# Substitutions in a nanobody designed against Polyporaceae thioredoxin

The target is thioredoxin from Polyporaceae.

Target sequence: MVVKAISGIEEYHSIINSDKVVLVEFWAQWCGPCRVMSPVFENMSNGTNGIQFFKVNIDDEDAISGEIGVRSIPMFVAFQHGRKIDQFIGASPPGLETLIHKVKASA

Starting nanobody, numbered sequentially like the target: DVQLVESGGGLVQPGGSLRLSCAASESISRFSYMAWYRQGPGEQRELVAVIMRDGETFYADSVKGRFTISRDNAKNMVYLLMSNLRPEDTAVYYCNRGRRGPWGQGTQVTVSS

All structures and effects on binding here come from prediction and are presumably reasonable estimates, but none has been measured.

## D54G and G98S

This mutant is predicted to strengthen binding. In CDR2, D54 packs against target R71 and S72 and hydrogen bonds to S72. Glycine keeps only the backbone hydrogen bond with R71, while binder M52 gains contact with that arginine. In CDR3, G98 grazes target D59 and S98 makes no lasting contact. Neither substitution can be credited alone, and both enter the template, the best design so far.

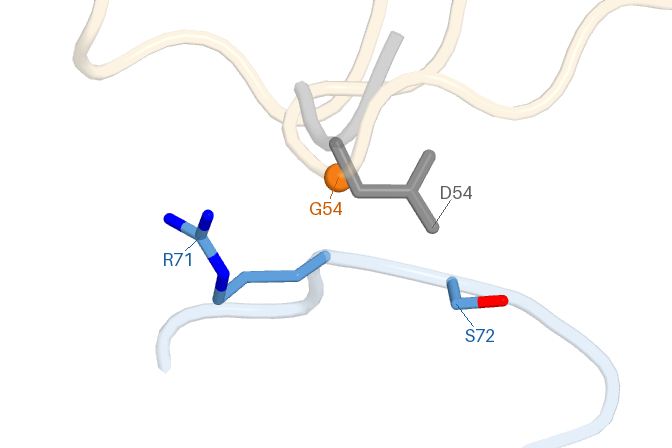
D54G beside target R71 and S72, with the old side chain in gray, the new in orange and target residues in blue. These views use one predicted model apiece and draw its polar contacts as dashes; a bond that most other predictions lack is treated as absent in the text.

## G54S and F58W

Together, G54S and F58W are expected to hurt considerably. S54 adds contacts with target R71. In CDR2, W58 hydrogen bonds to the backbone of target W30 but gives up phenylalanine's contact with C31. Binder Y33 also loses its packing on W30, so the larger ring may disturb the fit around it. The template stands.

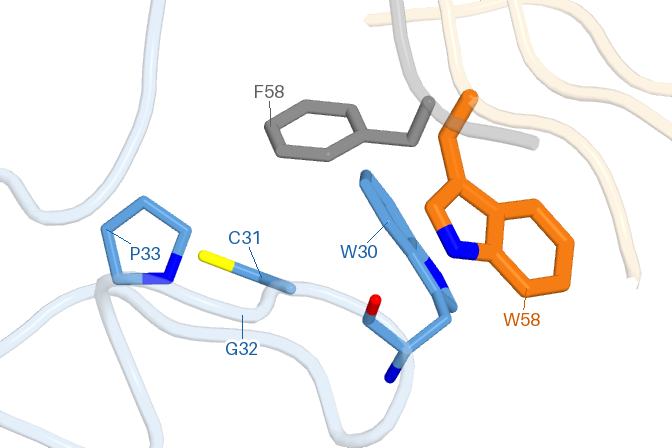
F58W with target W30, C31, G32 and P33.

## V50F and S98K

V50F with S98K is predicted to weaken binding sharply, and is dropped. The template's V50, in CDR2, rests against target W30, whereas S98 has no stable partner. The mutant cannot be placed reliably on the target, so its contacts are unknown. Crowding by the phenyl ring is one possibility.

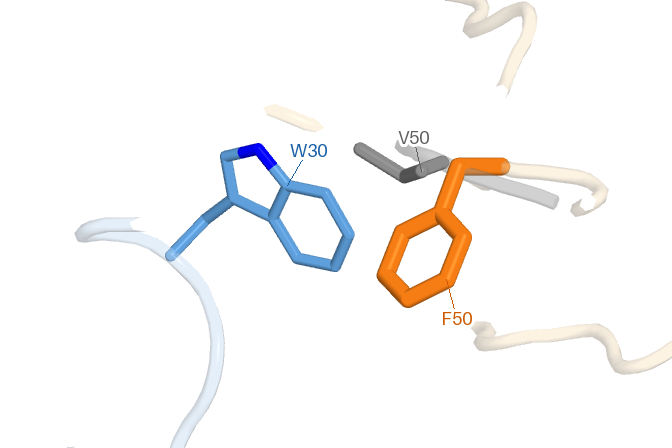
V50F next to target W30.

## G54K and R100V

The prediction for this pair is strongly deleterious. K54 keeps the backbone bond to target R71 and packs on R71 and S72, but brings a positive charge near the arginine. In CDR3, V100 only brushes target D59 and D60, where R100 forms a salt bridge with D60. Either change in charge could be costly, and neither is kept.

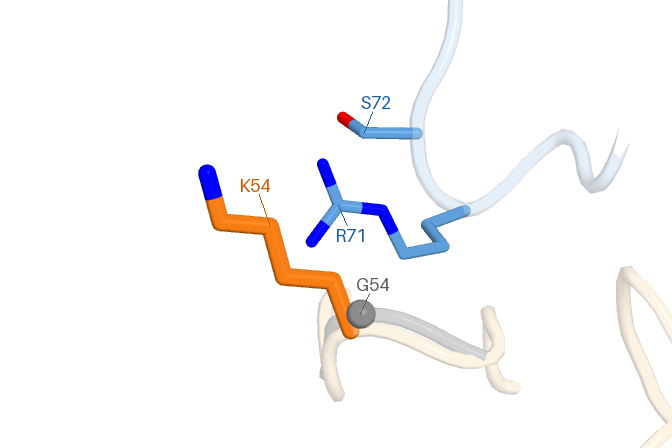
G54K with target R71 and S72.

## R99L

On its own, R99L is predicted to weaken binding greatly. This CDR3 arginine forms salt bridges with target D59 and D60. Leucine still packs on D59 but cannot pair with a carboxylate, which suggests that this acidic loop needs a complementary charge. R99 stays.

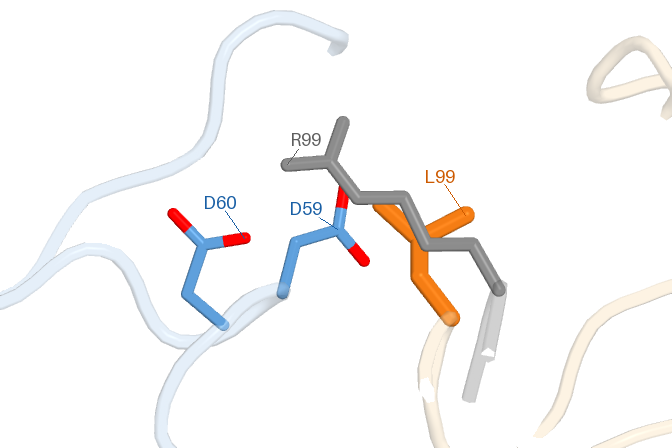
R99L with target D59 and D60.

## V50M

V50M is expected to hurt badly. Valine packs on target W30, but with methionine no trustworthy binding arrangement emerges. Both side chains are hydrophobic, so valine's short, branched shape probably matters, and the template retains it.

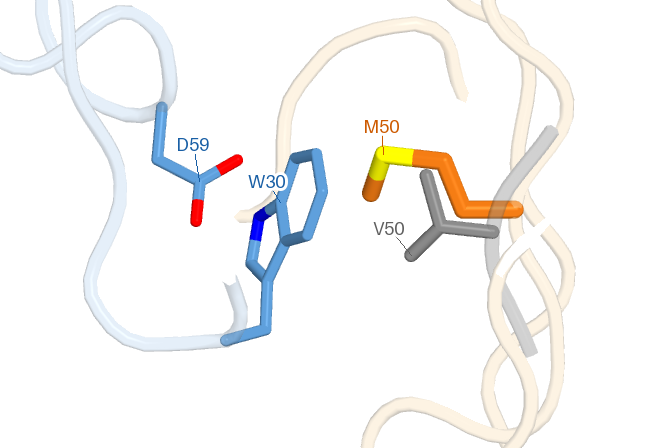
V50M near target W30 and D59.

## S32G and R53V

Combining S32G and R53V is predicted to be deleterious. In CDR1, glycine loses the serine's hydrogen bond to target S65 and only skims V70. In CDR2, V53 still packs on target R71 and removes a close pairing of positive charges. Any relief from repulsion seems insufficient, and the pair is set aside.

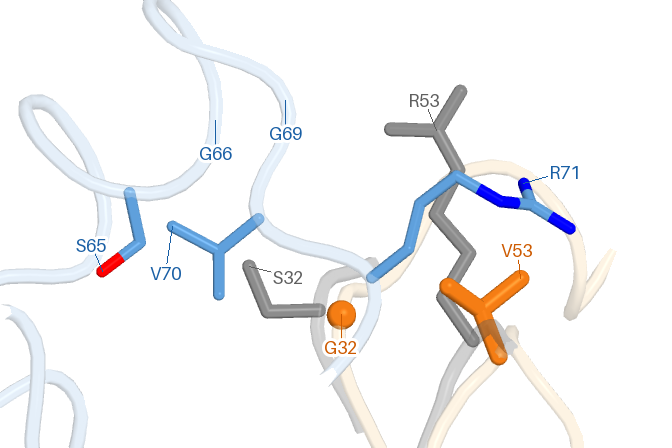
R53V and S32G with target S65, G66, G69, V70 and R71.

## E56Q

E56Q is expected to help. The CDR2 glutamate hydrogen bonds to target S72, while glutamine bonds to the backbone of I73. Unlike a carboxylate, an amide can donate a hydrogen bond as well as accept one, which may suit this exposed backbone. Binder Y33, M52 and F58 also gain packing on target D59, I58 and I73, respectively. Q56 joins the template.

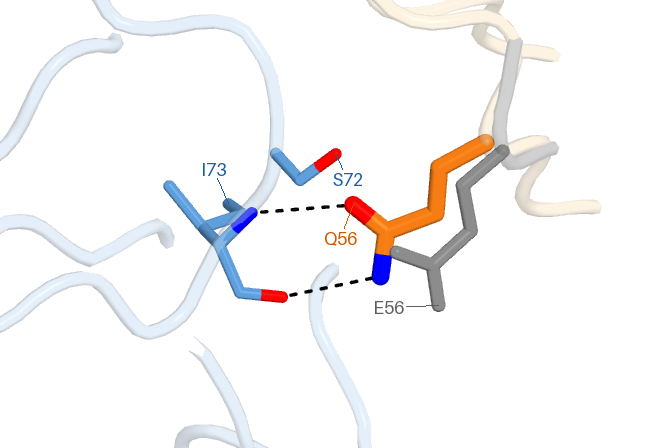
E56Q beside target S72 and I73.

## S32N and Y33L

These two CDR1 substitutions are predicted to weaken binding. N32 trades the hydrogen bond to target S65 for packing there and hydrogen bonding to D62. L33 still touches target W30 but loses tyrosine's packing on I58 and D59 and its hydrogen bond to D59. Leucine may cover too little surface, though N32 could share the blame. Both are discarded.

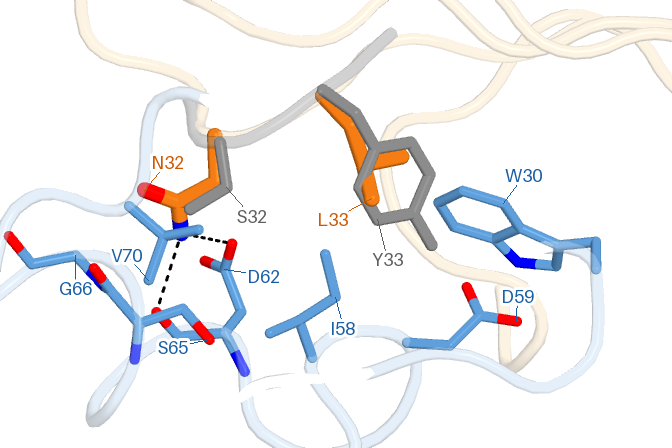
S32N and Y33L with target W30, I58, D59, D62, S65 and V70.

## G54A and F58H

A large deleterious effect is predicted for G54A with F58H. A54 keeps the backbone bond to target R71 and adds packing. Like tryptophan earlier, H58 hydrogen bonds to the backbone of target W30, but it loses contact with C31 and I73, and binder Y33 again comes away from W30. The new bond seems a poor exchange for hydrophobic packing. The template is unchanged.

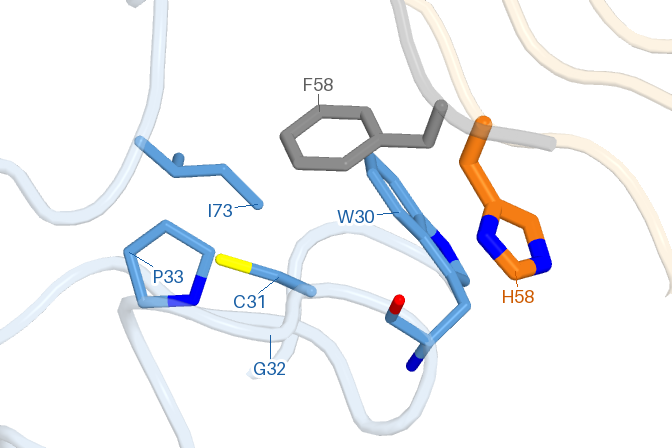
F58H with target W30, C31, P33 and I73.

## V50K and R99Y

This mutant is expected to hurt severely and is not kept. K50 still contacts target W30 but puts a charge in a hydrophobic cluster. Y99 packs on target D59 without the salt bridges to D59 and D60, as leucine did. Binder S32 and R100 also lose hydrogen bonds to the target.

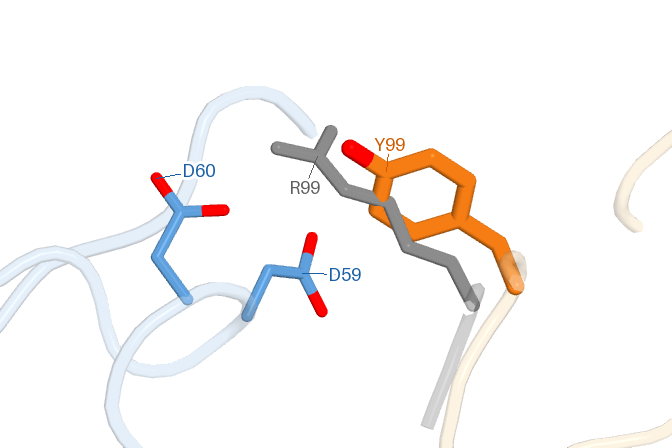
R99Y with target D59 and D60.

## F58L

F58L alone is predicted to weaken binding substantially. Leucine keeps contact with target W30 and C31 but no longer reaches I73. Alongside the tryptophan and histidine mutants, this suggests that the site prefers phenylalanine's particular flat, nonpolar shape. F58 remains.

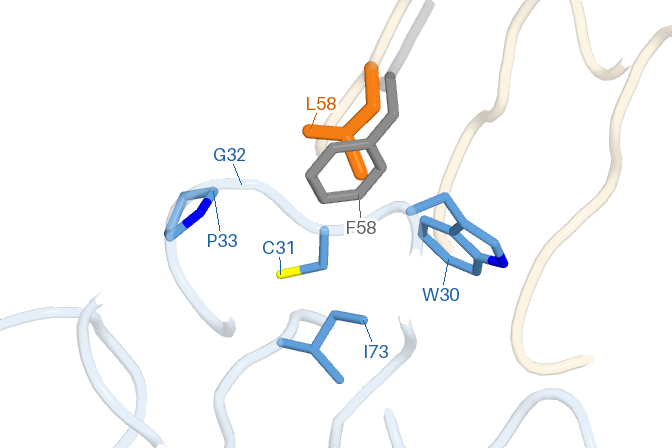
F58L with target W30, C31, P33 and I73.

## R53K

R53K is predicted to be neutral. Lysine packs on target R71 without the close approach of like charges, while binder R100 loses its packing and backbone hydrogen bond at target D60. The effects may cancel, or both may be minor. The template keeps R53.

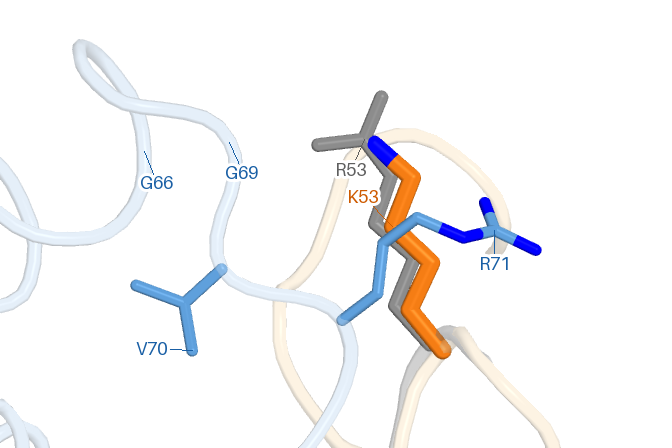
R53K with target G69, V70 and R71.

## Y33W

Tryptophan at binder position 33 is expected to hurt. It packs on target W30, I58 and D59 as tyrosine does, but hydrogen bonds to the I58 backbone in place of D59. Neighboring S32 loses its bond to target S65, perhaps because the bulkier ring shifts CDR1. Y33W is not adopted.

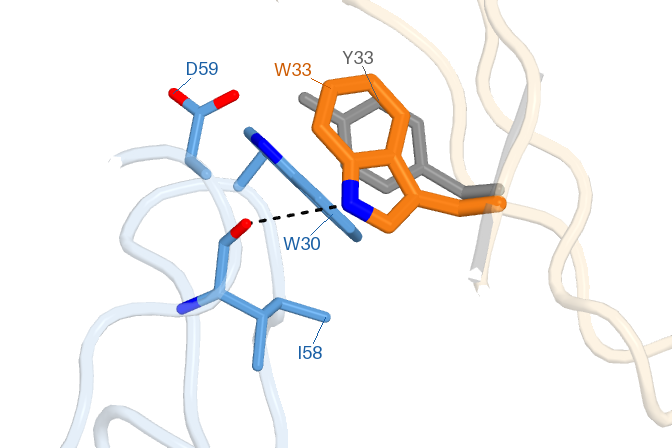
Y33W with target W30, I58 and D59.

## Y33F and T57L

Y33F with T57L is predicted to be beneficial. F33 preserves the packing on target W30, I58 and D59. Its hydrogen bond to D59 goes with the hydroxyl, but framework Y37 now supplies one. Binder S32 gains packing and a backbone bond at target V70, while R99 loses its salt bridge to D59 and keeps the one to D60. Neither residue at CDR2 position 57 contacts the target consistently, so contacts do not reveal its contribution. Both substitutions pass into the template.

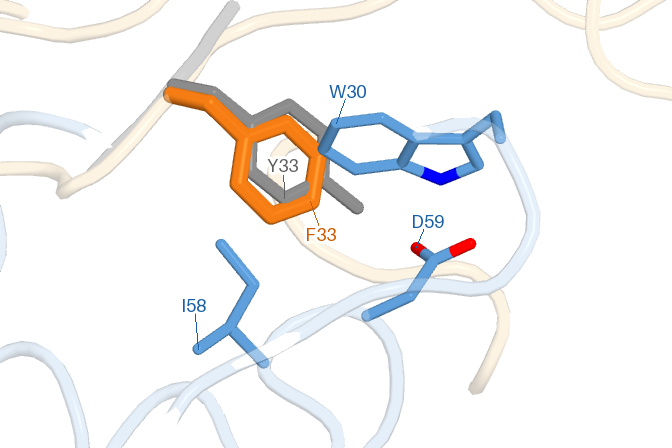
Y33F with target W30, I58 and D59.

## R97F and S98D

These CDR3 substitutions are predicted to be highly deleterious. In the template, R97 forms a salt bridge with target D62, and S98 now packs on D62 and hydrogen bonds to the D59 backbone. The mutant has no dependable placement. Removing a positive charge and adding a negative one plausibly conflicts with this acidic surface, and neither is retained.

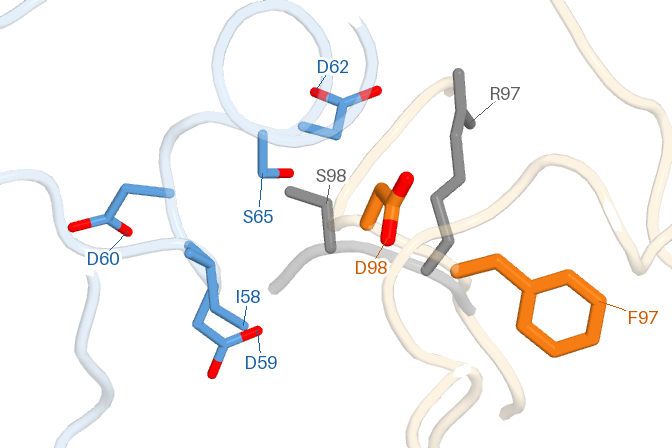
S98D and R97F, laid onto the template's pose, with target I58, D59, D60, D62 and S65.

## G54W and R97Y

Binding is predicted to weaken with G54W and R97Y. W54 keeps the backbone bond to target R71 and packs against it. Y97 packs on target D62 but cannot form the salt bridge, a likely cost that this pairing does not isolate. The template stays as it is.

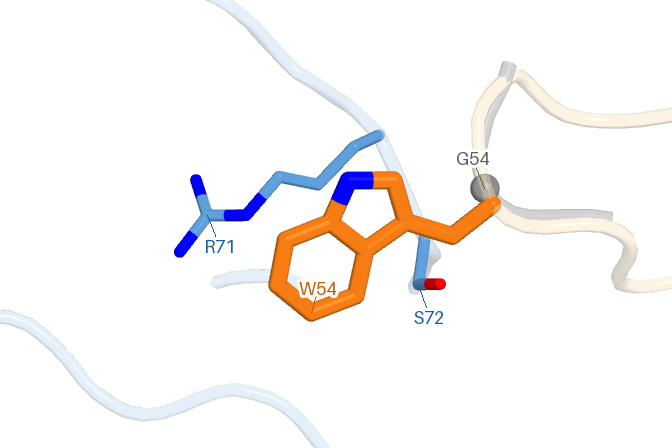
G54W with target R71 and S72.

## V50W

V50W is expected to hurt greatly and is rejected. Valine's contact with target W30 gives way to a complex that cannot be modelled with confidence. As with phenylalanine and methionine, there is probably too little room.

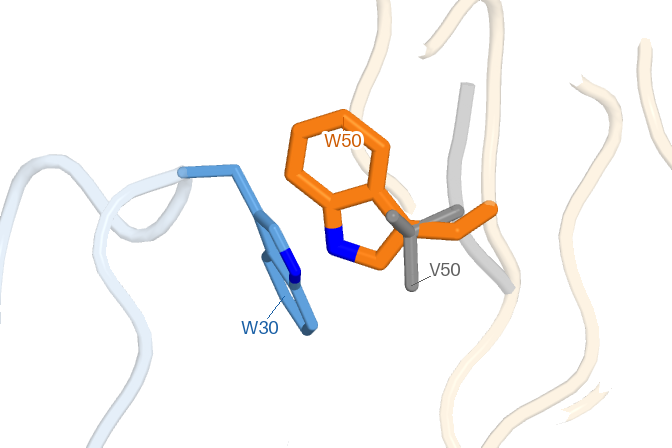
V50W next to target W30.

## The final design

The best design carries Y33F, D54G, E56Q, T57L and G98S. It has a confidently modelled interface and is predicted to bind far more strongly than the starting nanobody.

Final sequence: DVQLVESGGGLVQPGGSLRLSCAASESISRFSFMAWYRQGPGEQRELVAVIMRGGQLFYADSVKGRFTISRDNAKNMVYLLMSNLRPEDTAVYYCNRSRRGPWGQGTQVTVSS

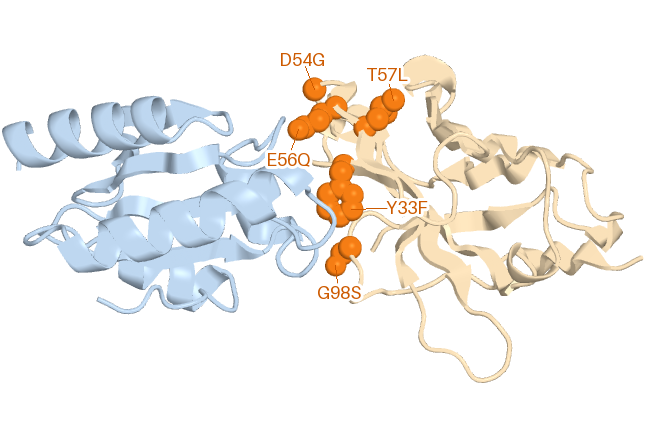
The whole final complex, with the target pale blue, the binder pale orange and side chains that differ from the start as orange spheres.

## What this target wants from a binder

The predictions favor a closely fitted hydrophobic cluster around target W30, made of binder F33, L47, V50, M52 and F58. Position 50 favors compact valine, and position 58 a phenylalanine that also reaches target C31 and I73. Position 33 appears to suit a ring of phenylalanine's or tyrosine's size.

Opposite target D59, D60 and D62, the predictions favor arginines at binder positions 97, 99 and 100. The evidence is clearest for R99, since the others change only in pairs.

Along target S65 and V70 to I73, they favor small or neutral hydrogen-bonding residues: binder S32, G54 and Q56. Position 54 keeps its backbone bond with every residue tried, and no mutant that replaces the glycine is predicted to help, though each carries another substitution. Position 53 accepts arginine or lysine.

On these predictions, avoid enlarging V50, reshaping F58, or exchanging CDR3's salt bridges for packing alone.